The target is a DUF1540 domain-containing protein, and the sequence studied here may be just one domain of it. The site considered is a surface formed by its loops. All structures and binding effects described below are computed, and none has been measured.

The target sequence is: MTAMLEMRPIAECTVSGCSYNDHSNCHAFAITVGGRESADAACATFIPLSSKGGLAKVTGHVGACQRADCQHNESLECTASSVKIGAGADAADCLTFQAR

The starting design, a 79-residue minibinder, is: SKLLKERFFLILKLRLKEYAKEPKSEEDLKKLRVYIKNAVRIMKRNLGGAISLKEIKDFIREKSKEFGYDFEKVIKEIN

This is the structural model for those sequences.
Amino acid sequence: MTAMLEMRPIAECTVSGCSYNDHSNCHAFAITVGGRESADAACATFIPLSSKGGLAKVTGHVGACQRADCQHNESLECTASSVKIGAGADAADCLTFQAR
Amino acid sequence: SKLLKERFFLILKLRLKEYAKEPKSEEDLKKLRVYIKNAVRIMKRNLGGAISLKEIKDFIREKSKEFGYDFEKVIKEIN
């Protein structure tokens, strides 16, 4: 029996070109943060489509994070109280990333 | 990577469960297909041979039975 997954919310996403972005909110339910250790922490769930999608009544959370070098990462989960996604070196980056 | 695979399937399960709660438009199904196609690409990039399309399709069919919702239109888009 899977325990309820406690995922941290995405407080804001400024990447308006993402299909799941609606009024700075993510509607993808859960995202995965990726990227190599020396590169920016990127939203791997980003979808560059003009058609808006997702689950209208559900806002996004961090479902998994591959950036083990982030001080908020514990066992591929995010421990920050909330996360902000925005443009950086990639089209959609985790702006809450903090190197250890 | 085993933990990441478990999390991807957990997230996929939860999303399918939310879709199964109410009748969905063709627009909603199109958006789900796009999400799953991207998720498949990301899973294969990160997991390589540790995951297969058959495994993903079998999982979605299992959840179709569990949730009582026919996801075959979504499954057809997974290549």

Each variant is made from and compared with the best design so far, called the parent sequence. The first mutation, L3G, lies in binder helix 1. Leu3 has no assignable contacts, because the starting design cannot be placed reliably on the target. The binder bearing L3G is predicted to stick about as well as the parent sequence. Its placement is still uncertain, and the mutation is not kept.

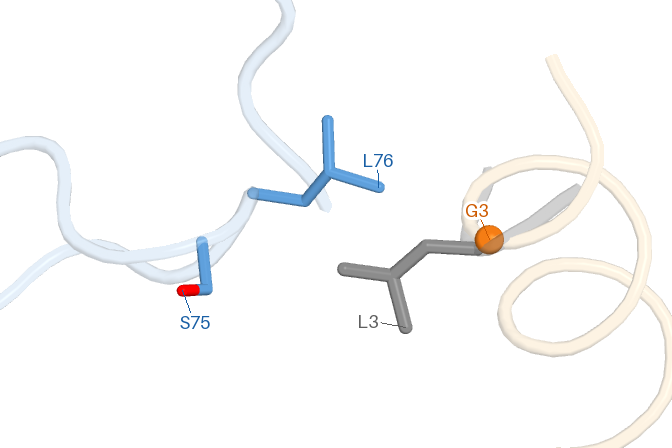
L3G is shown near target Ser75 and Leu76, with the old residue in gray, the new one in orange and target residues in blue. Each close-up shows one of several predicted models, with close polar atoms joined by dashes; the text counts only contacts that most of the models share.

L4T, R7N and L10W replace helix 1 residues whose partners are likewise undefined. Against the parent sequence, predicted binding is weaker. No dependable arrangement emerges to explain why, and the starting design stays.

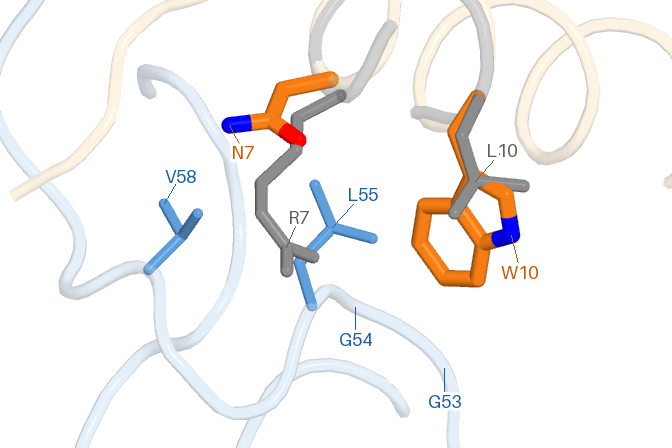
R7N and L10W are shown near target Gly53, Gly54, Leu55 and Val58, with the old binder superimposed on the new pose.

In helix 2, D28E, Y35Q and N46D alter further residues with no established contacts. If they are introduced, the computed verdict is improvement, and all three are carried forward. The binder now has a defined position: its Glu28 rests on target Leu55, its Gln35 meets target Tyr20 and hydrogen-bonds to the backbone of target His27, and its Asp46 hydrogen-bonds to target Gln66. Polar pairings spread along the helix may fix its register, although no single mutation can be credited.

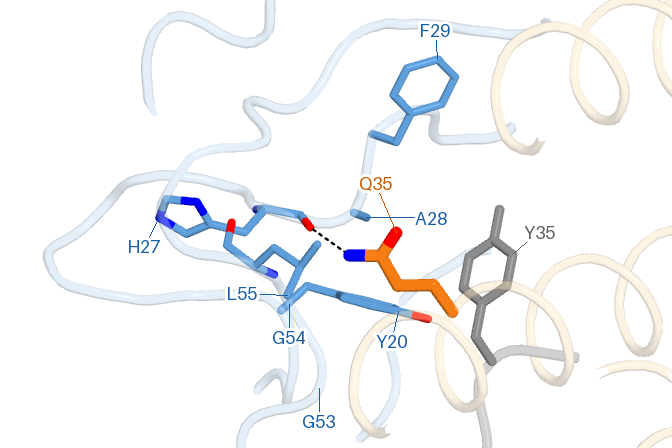
Y35Q is shown among target Tyr20, His27, Ala28, Phe29 and Leu55.

The next variant combines L4Y, K31S and L32Q. Binder Leu4 lies against target Gln66 and Leu76, while binder Lys31 and Leu32 share target Leu55, the lysine also reaching Gly53. With these mutations, the binder ends up binding worse in the prediction and loses its defined position. Short or polar side chains may cover the target leucine poorly, though the bulkier tyrosine could also contribute.

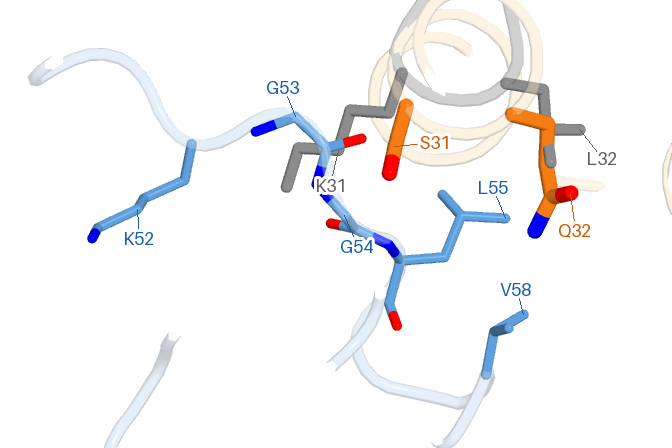
K31S and L32Q are overlaid on the parent pose near target Lys52, Gly53, Gly54 and Leu55.

L3I changes only binder Leu3, which contacts target Ser75 and Leu76. The binder bearing it is predicted to stick less well than the parent sequence, and its placement becomes uncertain. Since the two side chains are isomers, shape is a likely cause: isoleucine branches nearer the backbone, which can alter packing and slightly disfavors a helix.

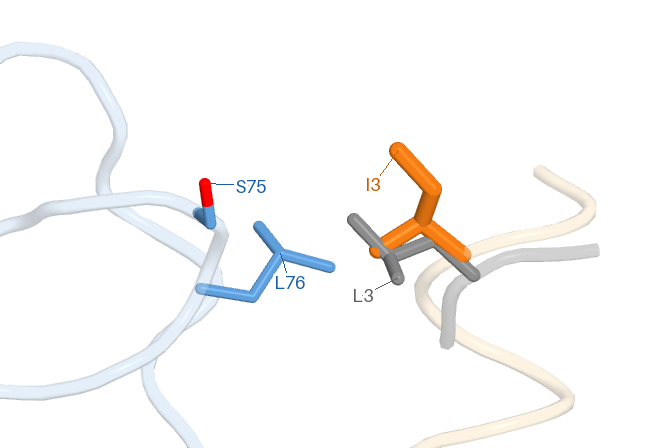
L3I is shown beside target Ser75 and Leu76.

R7Y is paired with L32Q. Binder Arg7 forms a salt bridge with target Glu77 and a hydrogen bond to the backbone of target Gly63, while binder Leu32 touches target Leu55. Relative to the parent sequence, computed binding is far weaker, with no reliable complex. Tyrosine cannot replace arginine's charge pairing, which plausibly matters, but its effect is not separated from that of L32Q.

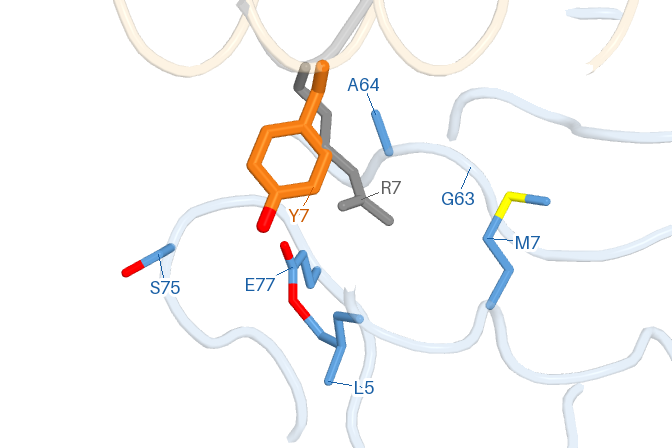
R7Y is overlaid on the parent pose near target Gly63, Ala64, Ser75 and Glu77.

E28N, K31F and Q35E alter the face of helix 2 that meets target Leu55, Gly53, Tyr20 and His27. If they are introduced, binding is expected to be impaired. The binder's position is unresolved. One possible reason is that glutamate, unlike glutamine, has no side-chain amide to donate a hydrogen bond to the target backbone.

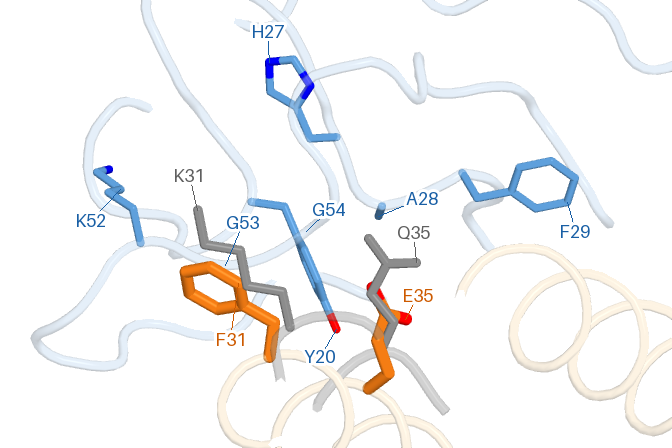
Q35E and K31F are shown with target Tyr20, His27, Phe29 and Gly53.

L14E, Q35N and N38F come next. Binder Leu14 touches target Met4 and Phe29, and binder Gln35 engages target Tyr20 and His27. Binder Asn38 lies against target Ile47 and hydrogen-bonds to Tyr20 and the Thr45 backbone. As for this combination, the binder ends up far worse in predicted binding, without a settled orientation. Charging a hydrophobic contact, shortening one amide and removing another could each contribute.

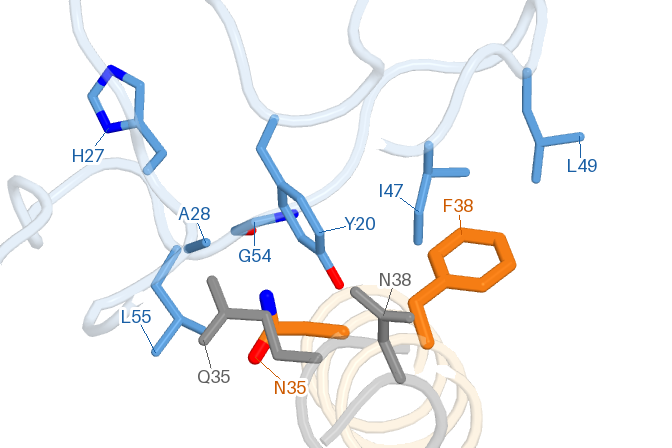
Q35N and N38F are shown with target Tyr20, His27, Ile47 and Leu49.

L14E returns alongside L10Y. Binder Leu10 has no consistent partner at this stage, whereas Leu14 covers target Met4 and Phe29. The binder bearing both mutations is modelled as sticking worse than the parent sequence and cannot be placed with confidence. A carboxylate beside nonpolar target residues is a plausible liability, though L14E is never tested alone.

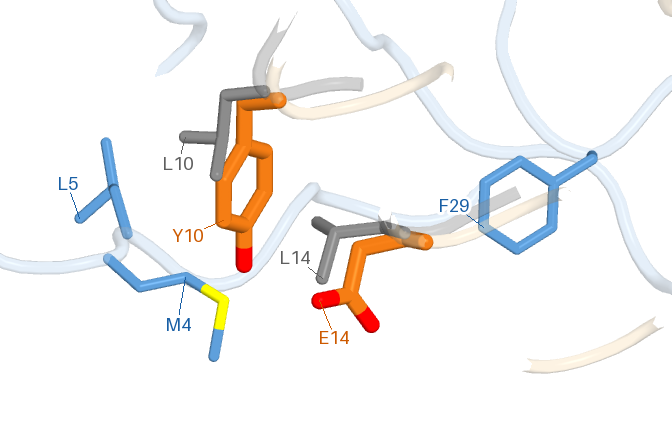
L14E and L10Y are overlaid on the parent pose beside target Met4, Leu5 and Phe29.

F8R, V34L and R45E span helices 1 and 2. Binder Phe8 rests on target Thr32, while binder Val34 and Arg45 only graze target Tyr20 and Ala44, respectively. Compared with the parent sequence, predicted binding is weaker. No trustworthy contacts remain to separate the loss of the aromatic ring from the other changes.

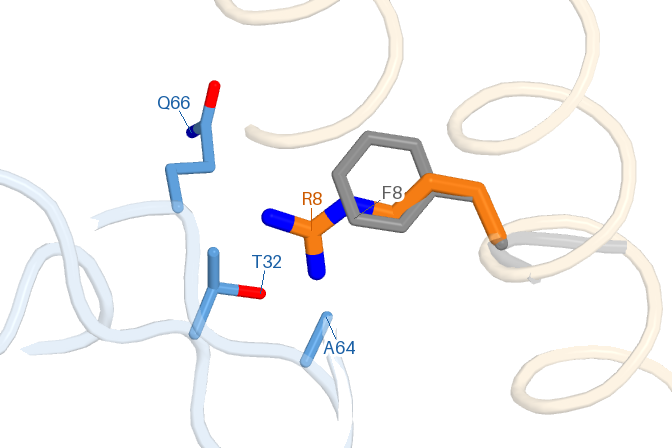
F8R is overlaid on the parent pose near target Thr32, Ala64 and Gln66.

L4K and L32Y replace the binder leucines that meet target Gln66 and Leu76 in one case and target Leu55 in the other. If both are introduced, the computed verdict is impairment, and the complex is ill defined. Lysine may suit the target's Leu76 poorly, or the tyrosine hydroxyl may be costly to bury.

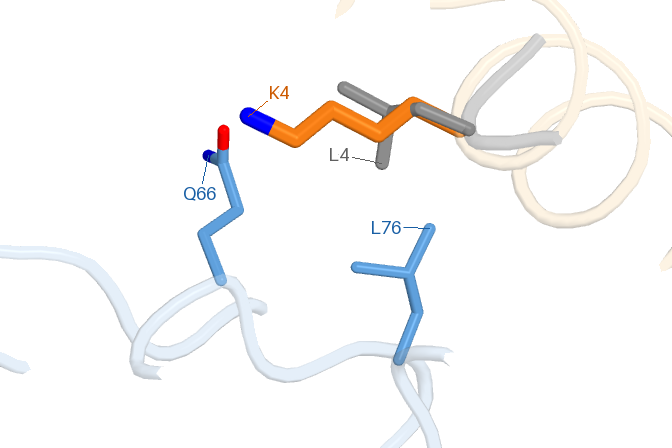
L4K is overlaid on the parent pose beside target Gln66 and Leu76.

Another variant carries R15M, V34F and A50E. Binder Arg15 lies on target Phe29 and hydrogen-bonds to the backbone at Ala28 and Ala30. Binder Val34 skims target Tyr20, and Ala50, in a binder loop, has no regular partner. Here the binder ends up with better predicted binding, and all three mutations are kept. Its Met15 retains the Phe29 contact without the hydrogen bonds, its Glu50 stays unengaged, and its Phe34 spreads across target Tyr20, Ile47, Leu49 and Gly53. Binder Gln35 also gains a hydrogen bond to the target backbone at Phe29. Filling a hydrophobic patch with the new ring is a likely explanation, although V34F is not isolated.

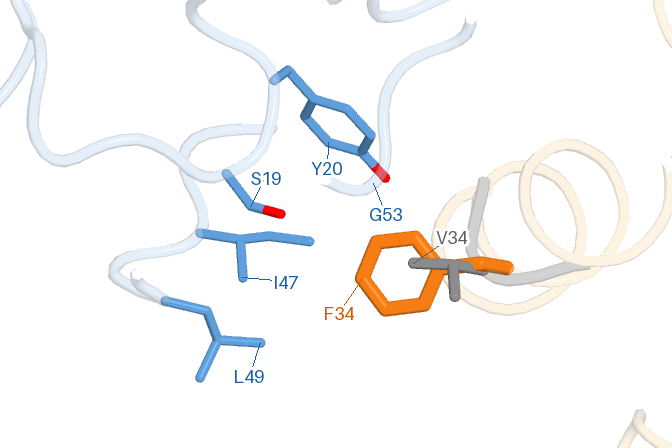
V34F is shown among target Ser19, Tyr20, Ile47, Leu49 and Gly53.

R7G, K31H and Q35T replace the arginine paired with target Glu77, the lysine over target Gly53 and Leu55, and the glutamine at target Tyr20 and Phe29. The binder bearing them is predicted to stick far worse than the parent sequence and has no clear position. The shorter side chains probably fail to reach their partners, and glycine may also loosen helix 1.

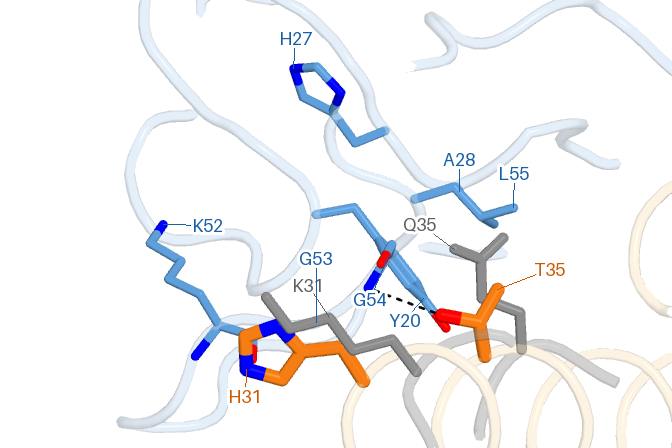
Q35T and K31H are shown with target Tyr20, His27, Gly53 and Leu55.

L3E, L10F and E28K affect binder Leu3 at target Ser75 and Leu76, binder Leu10, now touching target Leu5, and binder Glu28 at target Leu55. Against the parent sequence, modelled binding is far weaker. The new Glu3 keeps only Leu76, Phe10 finds no steady partner, and Lys28 scarcely reaches Leu55. Binder Lys31 loses target Gly53 and Leu55, and binder Gln35 loses its bond to Phe29, although binder Asn38 gains one to target Tyr20. These scattered losses suggest a shifted interface, perhaps partly because the charge reversal is unwelcome near a target loop bearing Lys52 and Lys57.

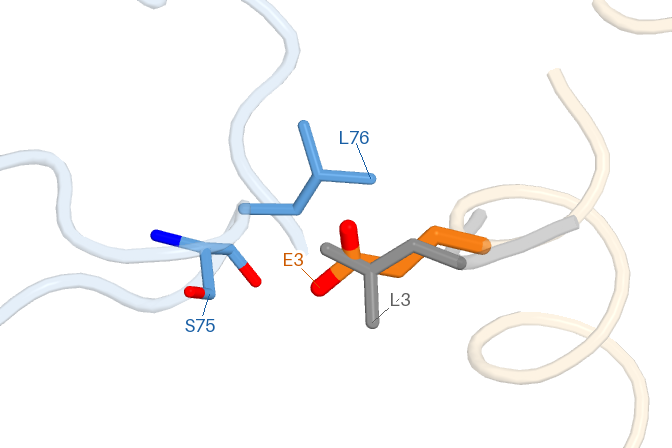
L3E is shown beside target Ser75 and Leu76.

I11M changes the helix 1 isoleucine that sits against target Gly63. If it is introduced, essentially no change in binding is expected, and the parent sequence stands. Methionine keeps that contact and adds target Ala30, but the cost of ordering a flexible side chain may offset the extra packing.

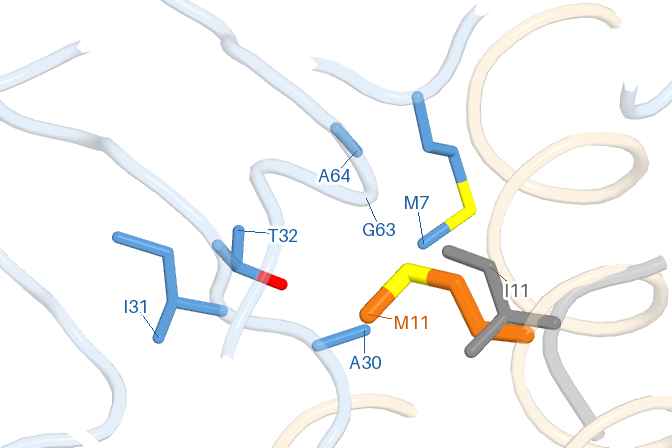
I11M is shown among target Met7, Ala30, Thr32 and Gly63.

L32F enlarges the helix 2 leucine resting on target Leu55. As for this mutation, the binder ends up binding far better in the prediction, and it is carried forward. Binder Phe32 touches both Phe29 and Leu55 of the target, while binder Phe34 loses target Gly53. The gain belongs to this single mutation, probably because a larger nonpolar ring fills the space between hydrophobic target residues. The more polar glutamine and tyrosine tried here earlier fit that reading, but both came with other mutations.

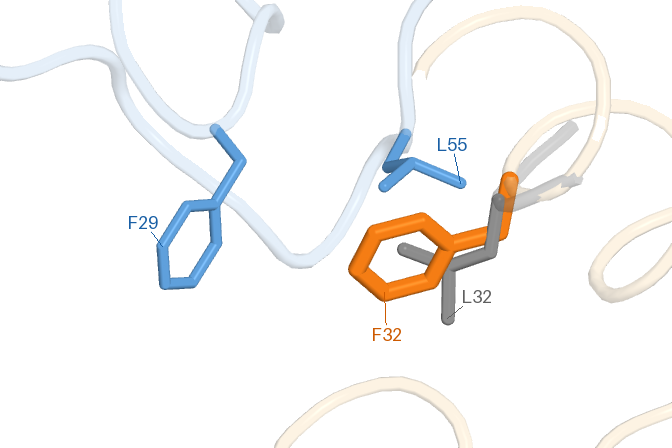
L32F is shown with target Phe29 and Leu55.

F8L shrinks the helix 1 side chain lying on target Thr32. Set against the parent sequence, predicted binding is about equivalent, so Phe8 stays. The leucine only brushes target Thr32 and Ala64. Meanwhile binder Phe34 picks up target Ser19 and Gly53, and binder Phe32 loses target Leu55. These adjustments may balance, and a ring at position 8 appears dispensable.

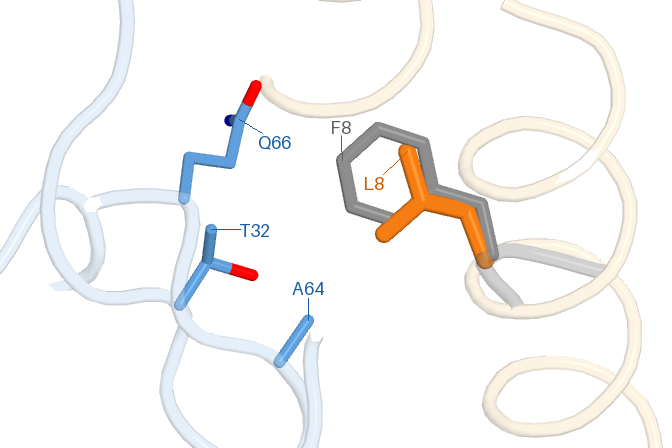
F8L is shown near target Thr32, Ala64 and Gln66.

E18N and K24D change binder Glu18, which touches target Phe29 from helix 1, and binder Lys24, a loop residue with no lasting contact. The binder bearing them is predicted to stick better than the parent sequence, and both are kept. Its Asn18 still meets Phe29, and its Asp24 remains free. Binder Tyr19 now reaches target Leu55 and binder Phe34 adds target Ser19 and Gly53, while binder Gln35 gives up target Tyr20 and its backbone hydrogen bonds. A neutral residue may be more comfortable beside the target's aromatic ring, but the contacts do not settle the cause.

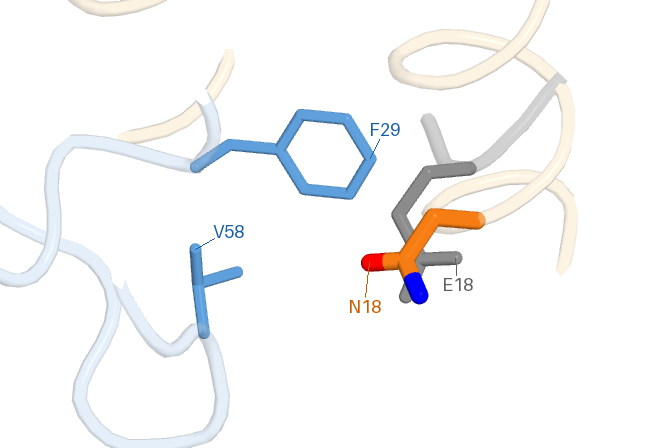
E18N is shown with target Phe29 and Val58.

This last variant is the best overall, with a confidently modelled interface and far better predicted binding than the starting design. It carries R15M, E18N, K24D, D28E, L32F, V34F, Y35Q, N46D and A50E.

Its sequence is: SKLLKERFFLILKLMLKNYAKEPDSEEELKKFRFQIKNAVRIMKRDLGGEISLKEIKDFIREKSKEFGYDFEKVIKEIN

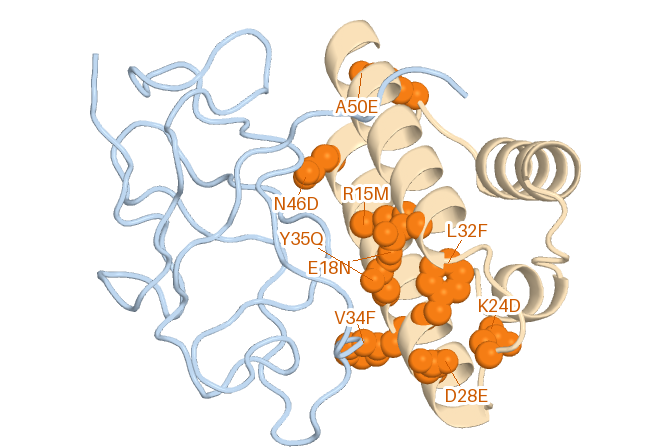
The final complex is shown with the target in pale blue, the binder in pale orange and side chains that differ from the start as orange spheres.

The predictions favor a binder that lays two helices across the target's loops and covers their hydrophobic residues. The clearest preference is for phenylalanine at binder position 32, by target Leu55. Phenylalanine at 34, over target Tyr20, Ile47 and Leu49, is supported as part of a combination. Uncharged binder Leu14, Met15 and Asn18 surround target Phe29, binder Tyr19, Glu28 and Lys31 help enclose target Leu55, and leucines at 3 and 4 cover target Leu76.

Around this packing, the favored design keeps polar anchors: arginine at 7 for target Glu77 and Gly63, asparagine at 38 for target Tyr20, and aspartate at 46 for target Gln66. Positions 8 and 11 tolerate the nonpolar alternatives tried, and binder Gln35 ends without its earlier contacts. The predictions disfavor isoleucine at 3 and, on the less direct evidence of combined mutations, charges at 3, 4 or 14, polar groups at 32, lysine at 28, and replacement of binder Arg7 or Lys31.